# Substitutions in a minibinder against a PIN domain nuclease

The target was a PIN domain nuclease from the Bacteroidota/Chlorobiota group.

Target sequence: MIAADTNILARFLVRDVEEQARKVKELVDNGAILYINEVVLSELSWVIQKMYGYTKEEFVWAIDFLFETEGFYFFDQVIVKRALSDFLNTTADFSDCLINQININQGVETITFDKKASKLKGMQLLK

Starting binder sequence: DDDEDFDDFDFDDFLAEVDDADDLAALARLFDRLMRVLKKAARRDGRPVSERSLDRFQQWVEIFLLSDDTERNIRSAARTIKKFARRMRELLSQ

Computed backbone of the complex, before any changes:
């Protein structure tokens, strides 16, 4: 098992540099397992939406695609799935959805100054 | 008139056909049929998914459809197509 940096995942999904996308595909086809941590996943959501113009729904589909692709291992699939669901059902950024679900899994609530994030179950606005 | 549309598309039968597919060529034909139905539905006003989004998903699935006919690649393509079909049924039936 080896860890994937954000640009590895972006190349595989966006395929804007075909040779690099092919190299990632070959690595996975040869039996490599790419570990995706929470920091990389949060950065990926920003990169593909803001730099590549993907919609919220397209980001969710990209992660769902990775779940169905052998060779990708997330830090916690349950946390990620819950964060994706919150992302689709609210106006909160994906990073806030991920922070919230990680903290819920630790048995703690999250405080925030962000009104959009405070709409998430498990987050409270600090007034 | 002769084209399948979303309202007439039997998703349960489609999912069963995907499970029965023996190679990537069979999956590619099933996927092309699904994509035609979904793109037609996406052209309708007020739908929650666009043709551009469907083109991006099509590009991802085609990664597997152009690979070698290994059991791994067939299973991965089949799982991806089925999950996507179920999700599109949910979104476009609202």
């Amino acid at each position: 098992m080896i860890a994937a940096d954000t640009n590895i995942l972006a190349r595989f999904l966006v395929r804007d540099v075909e040779e690099q996308a092919r190299k990632v595909k070959e690595l996975v086809d040869n039996g490599a397992i790419l570990y995706i941590n929470e920091v990389v996943l949060s950065e990926l959501s920003w990169v593909i939406q803001k730099m590549y113009g993907y919609t919220k729904e397209e980001f969710v589909w990209a992660i769902d695609f990775l779940f169905e692709t052998e060779g990708f291992y997330f830090f916690d699939q349950v946390i990620v799935k819950r964060a994706l669901s919150d992302f689709l059902n609210t106006t909160a950024d994906f990073s806030d959805c991920l922070i919230n679900q990680i903290n819920i899994n630790q048995g703690v609530e999250t405080i925030t100054f962000d009104k959009k994030a405070s709409k998430l179950k498990g987050m409270q606005l600090l007034k | 008139d002769d084209d399948e549309d979303f309202d007439d598309f039997d998703f349960d039968d489609f999912l069963a056909e995907v499970d029965d597919a023996d190679d990537l060529a069979a999956l590619a034909r099933l996927f092309d049929r699904l994509m035609r139905v979904l793109k037609k539905a996406a052209r309708r006003d007020g739908r929650p998914v666009s043709e551009r989004s469907l083109d991006r998903f099509q590009q991802w699935v085609e990664i597997f459809l152009l690979s070698d006919d290994t059991e791994r690649n067939i299973r991965s393509a089949a799982r991806t197509i089925k999950k996507f079909a179920r999700r599109m049924r949910e979104l476009l039936s609202q």

All structures and binding outcomes here were computed predictions, not laboratory measurements.

## Round 1: I63K

Binder I63, in helix 3, rested against target R15 and K25. The I63K variant's predicted engagement with the target weakened, and the starting design remained the incumbent. The variant could not be placed reliably, perhaps because those positive neighbours repelled lysine.

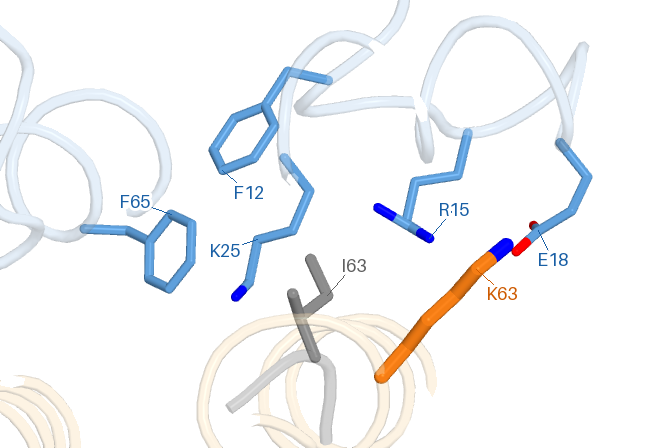
I63K overlaid on the earlier pose near target R15 and K25, with the old side chain gray, the new one orange and target residues blue. The close-ups each come from a single predicted structure, whose polar contacts are dashed; the description keeps to bonds found in a majority of the models.

## Round 2: R56M/I63D/F64M/K83R

In helix 3, binder R56 touched target Y54 and E58, I63 touched R15 and K25, and F64 touched K25, F65 and T69. Binder K83, in helix 4, paired with target E68. Against the incumbent, these substitutions lowered predicted affinity. No dependable pose emerged, and no single substitution could be blamed.

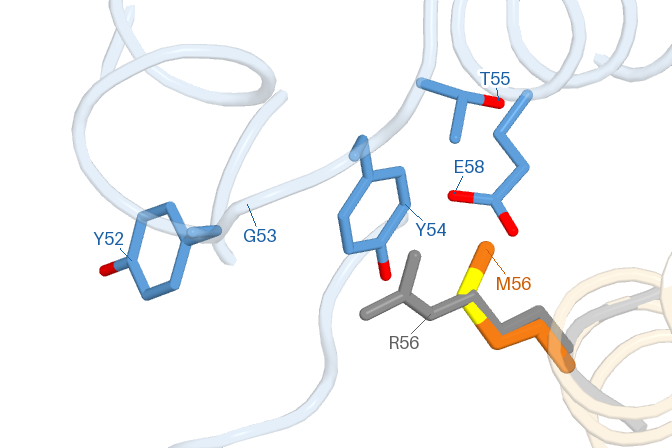
R56M overlaid on the earlier pose near target Y52, G53, Y54 and E58.

## Round 3: S53A

Binder S53, in helix 3, hydrogen-bonded to target E58 and touched W61. S53A weakened modelled binding and left the pose uncertain. Alanine lacks serine's hydroxyl, so the bond to E58 probably mattered.

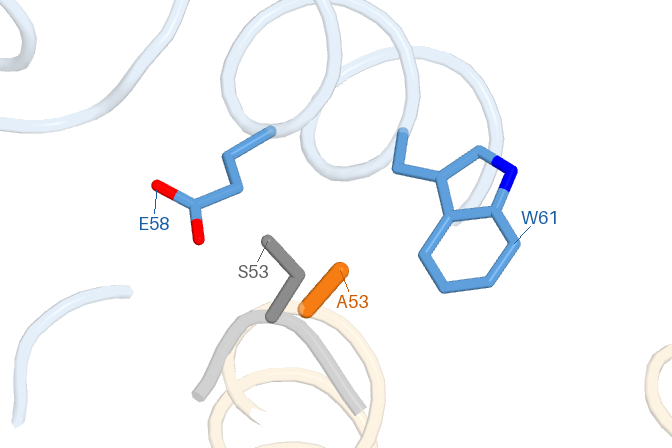
S53A beside target E58 and W61.

## Round 4: K83L

Binder K83 formed a salt bridge with target E68. The predicted outcome of K83L was an improvement, making this variant the incumbent. Leucine still lay against E68, suggesting that nonpolar packing served better than charge here. Binder R56 also gained hydrogen bonds to the backbone of target Y52 and G53, although binder W60 lost some contacts.

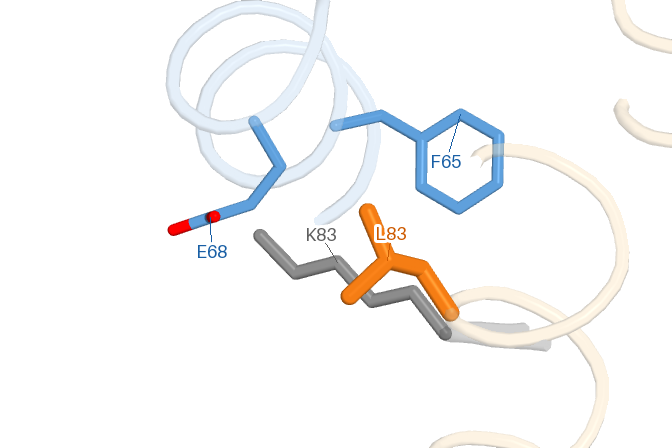
K83L near target F65 and E68, with the old binder overlaid on the new pose.

## Round 5: R56E/T80S

Binder R56 bonded to that backbone and paired with target E58, while T80, in binder helix 4, touched target F65. Predicted binding by the R56E/T80S variant fell far behind the incumbent's, with no reliable pose. Repulsion from E58 was a plausible cause, though serine's smaller size may have contributed.

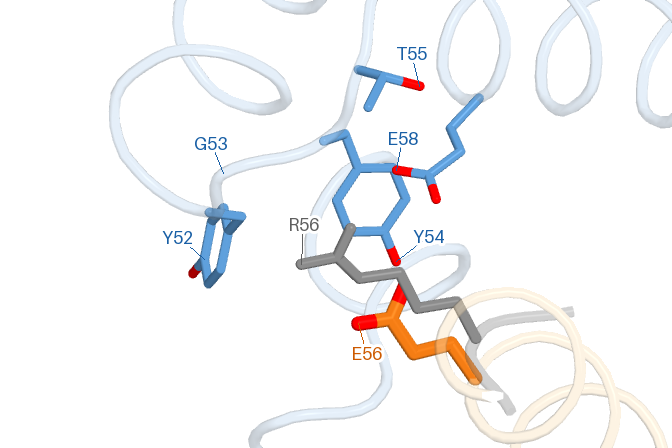
R56E overlaid on the earlier pose near target Y52, G53, Y54 and E58.

## Round 6: V61I/E62I/F64Y/R79I

In binder helix 3, V61 had no consistent partner, E62 grazed target R15, and F64 met target F12, K25 and T69. Binder R79, in helix 4, paired with target E70. The predicted result was a large loss of affinity. Without a trustworthy pose, the effects of tyrosine's added hydroxyl, the removed charges and the extra bulk could not be separated.

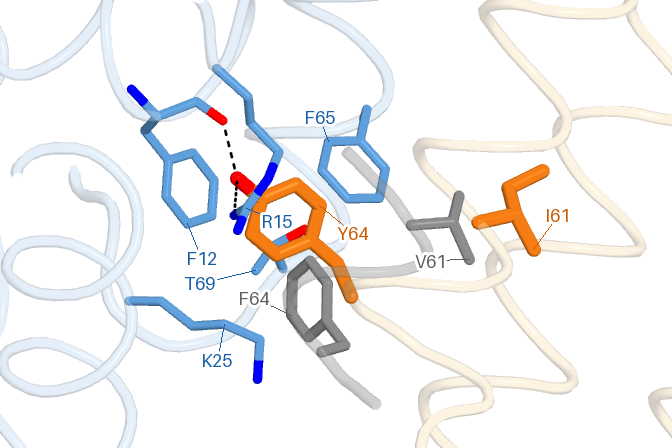
F64Y and V61I near target F12, K25, F65 and T69.

## Round 7: S53N/N73L

Binder S53 hydrogen-bonded to target E58, while N73, in binder helix 4, only brushed target K25 and D29. The S53N/N73L variant's predicted engagement faded sharply, and its placement was uncertain. Asparagine may have fitted poorly at serine's site, but N73L could also have been responsible.

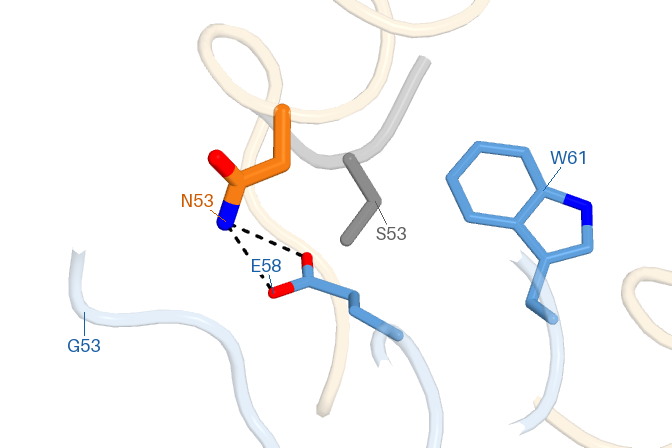
S53N beside target G53, E58 and W61.

## Round 8: Q59F

Binder Q59, in helix 3, hydrogen-bonded through its backbone to target R15. Relative to the incumbent, Q59F raised predicted affinity and was carried forward. Phenylalanine only skimmed target V14 and R15, which hardly explained the gain. The benefit may have been indirect: binder W60 recovered contacts with target L13 and W61, and binder I63 reached target F65.

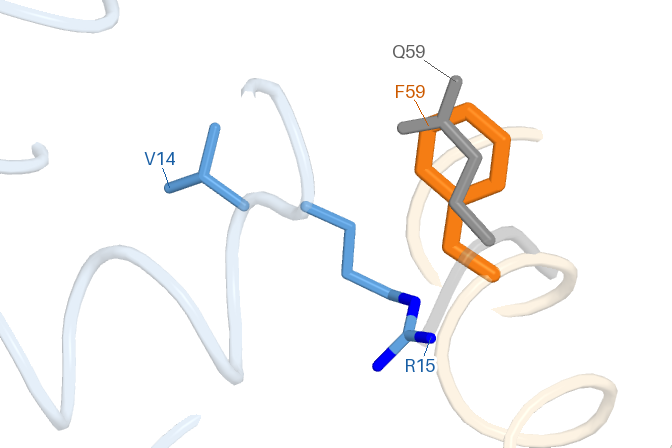
Q59F beside target V14 and R15.

## Round 9: R56K

Binder R56 touched target Y54, paired with E58 and bonded to the backbone of Y52. R56K greatly weakened modelled binding. Lysine kept the packing and salt bridge but lost the backbone bond, and binder N73 lost its bond to target K25. Positive charge alone seemed insufficient, perhaps because arginine's broad, flat end offers more ways to hydrogen-bond.

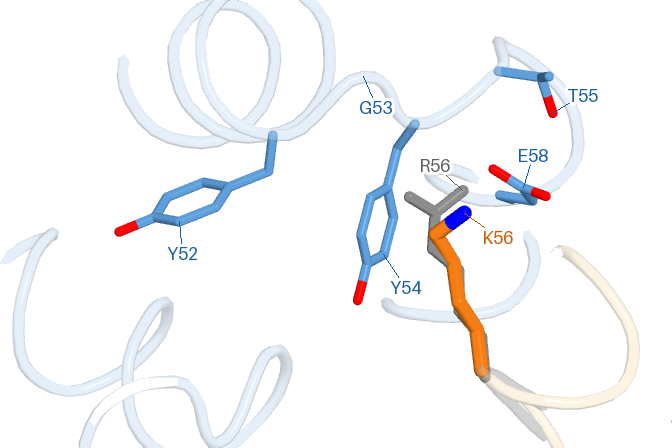
R56K near target Y52, G53, Y54 and E58.

## Round 10: F64V

Binder F64 lay against target K25, F65 and T69. The computed outcome of F64V was a large loss of engagement. Valine reached only F65, and binder R72 lost its bonds to target E70. The short, branched side chain probably could not fill the space the ring had occupied.

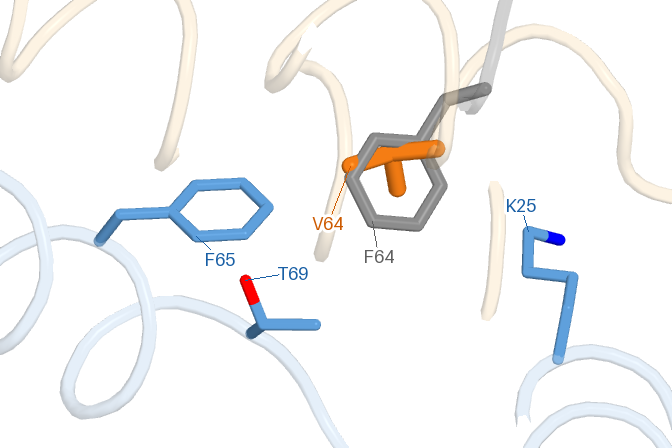
F64V beside target K25, F65 and T69.

## Round 11: F84L/R87S

In binder helix 4, F84 had no lasting target contact, while R87 touched target W61 and paired with D64. Predicted binding by the F84L/R87S variant surpassed that of the incumbent, which it replaced. L84 likewise lacked a steady partner, and S87 still touched W61.

Binder M88 gained packing against target W61, and binder R72 and R86 formed salt bridges with target D29 and E68, though binder R56 lost its backbone bond. Smaller side chains may have let the helix settle better, but neither substitution was tested alone.

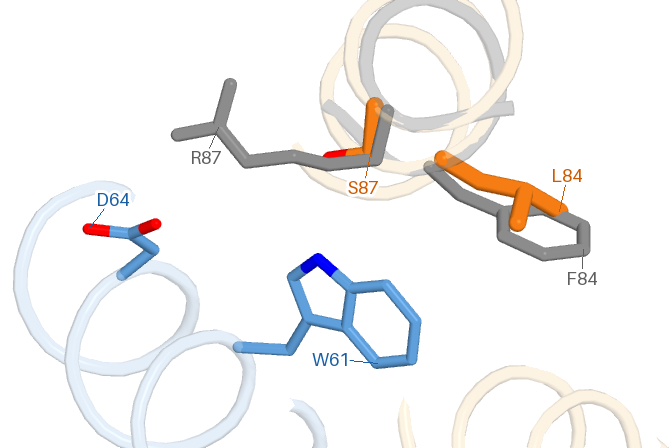
R87S and F84L near target W61 and D64.

## Round 12: F57M/W60M/V61I/S76N

In binder helix 3, F57 touched target W61, while W60 bonded to the backbone of target L13 and touched W61, A62 and F65. Binder V61 and, in helix 4, S76 lacked steady partners. The prediction was a gain of affinity, and all four substitutions were kept.

M57 retained target W61, M60 met target L13, W61, A62 and F65, and I61 reached target W61 and F65. Binder N76 touched target T69 and bonded to the backbone of E70. Broader nonpolar packing and the new hydrogen bond may both have helped.

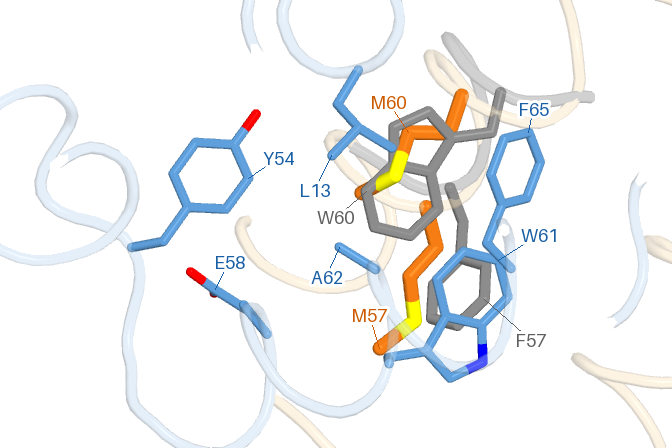
W60M and F57M near target L13, W61, A62 and F65.

## Round 13: F59Y/I61A/R79K/L84D

Binder F59 contacted target R15, I61 touched target W61 and F65, R79 bonded to target E68, and L84 now touched target W61. This variant's predicted engagement dropped steeply, leaving no credible pose. Shrinking I61 and placing a charge beside target W61 may have disrupted the nonpolar patch, although no substitution was isolated.

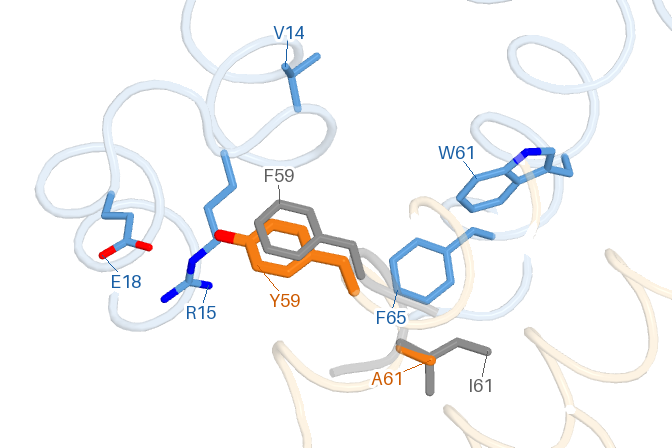
F59Y and I61A near target V14, R15, W61 and F65.

## Round 14: L84I

Binder L84 rested on target W61. With the incumbent as the baseline, L84I lowered predicted affinity. Isoleucine kept that contact, but binder L83 lost target F65, and binder S87 lost a hydrogen bond to W61. Branching closer to the backbone may have displaced these neighbours.

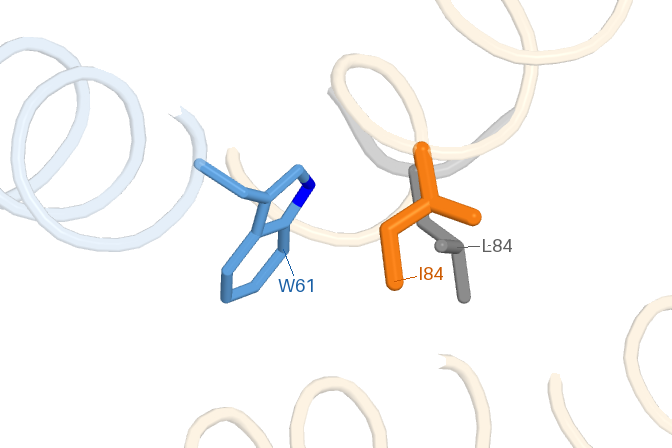
L84I beside target W61.

## Round 15: Q58R/F59Q/M60W/L83K

Binder Q58, in helix 3, had no steady partner, and F59 contacted target R15. Binder M60 touched target L13, W61, A62 and F65, while binder L83 spanned target W61, D64, F65 and E68. Together, the substitutions left modelled binding about the same, and the incumbent stayed.

R58 found no partner, Q59 kept the backbone bond to target R15, W60 added one to target L13, and K83 touched only target D64 and E68. The contacts did not explain why reversing earlier gains cost so little; effects may have offset one another.

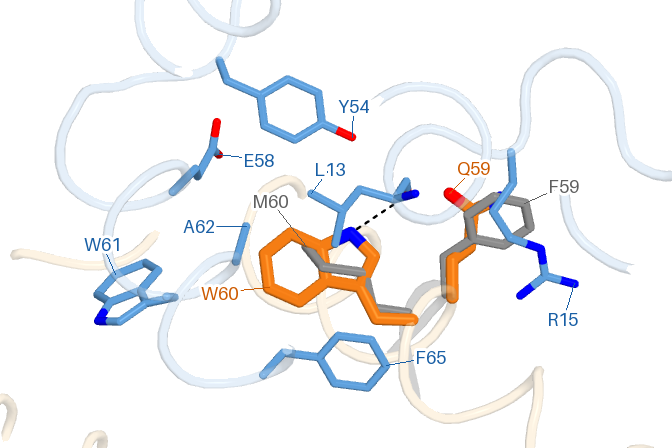
M60W and F59Q near target L13, R15, W61 and F65.

## Round 16: I63Q

Binder I63 lay against target F12, R15 and K25. The predicted outcome of I63Q was essentially no change, and it was not adopted. Glutamine kept those contacts and hydrogen-bonded to the backbone of F12. Alongside I63K, this suggested that the site tolerated polarity better than charge.

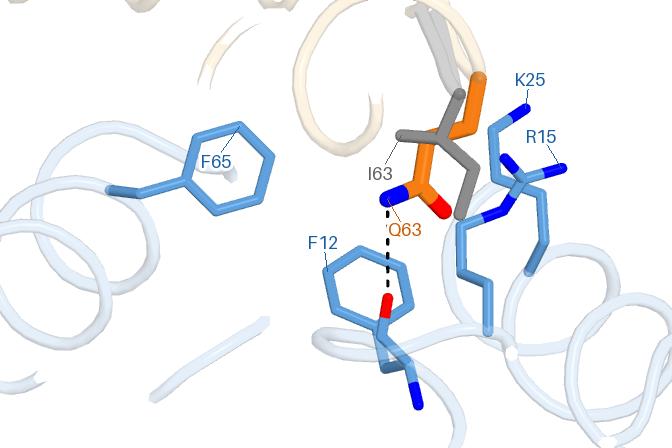
I63Q near target F12, R15, K25 and F65.

## The resulting design

The best design came from round 12 and carried F57M/Q59F/W60M/V61I/S76N/K83L/F84L/R87S. Its predicted binding was far better than the starting design's, and its interface was confidently modelled.

Final binder sequence: DDDEDFDDFDFDDFLAEVDDADDLAALARLFDRLMRVLKKAARRDGRPVSERSLDRMQFMIEIFLLSDDTERNIRNAARTIKLLARSMRELLSQ

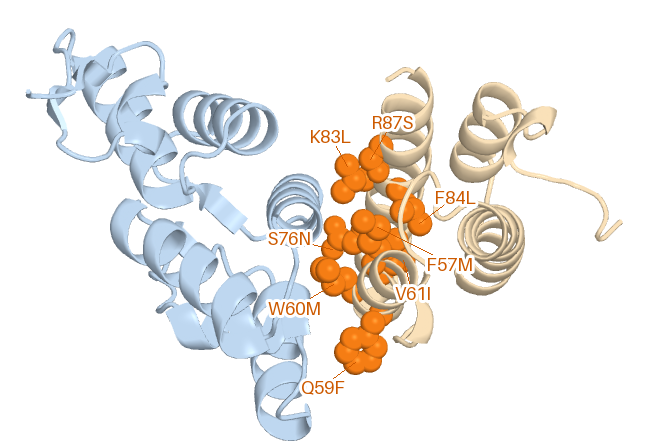
The whole final complex, with the target pale blue, the binder pale orange and side chains that differ from the start as orange spheres.

## What the predictions favored

The predictions favored nonpolar side chains from binder helices 3 and 4 covering target W61 and F65. Single substitutions supported phenylalanine over valine at binder position 64, leucine over isoleucine at 84 and, depending on context, leucine over lysine at 83. M57, M60 and I61 completed this patch but were supported only as part of a group. Beside target R15, phenylalanine at 59 helped when introduced alone, and position 63 accepted uncharged isoleucine or glutamine.

Around this patch, the predictions favored specific polar partners: binder S53 and R56 at target E58, with the arginine also reaching the nearby backbone. Binder R72, R75, N76 and R79 met target E68 and E70, though their individual worth was untested.

The changes to avoid were removing the hydroxyl at binder position 53, replacing arginine at 56 even with lysine, placing charge at 63, shrinking the side chain at 64 and, more tentatively, putting an acid at 84.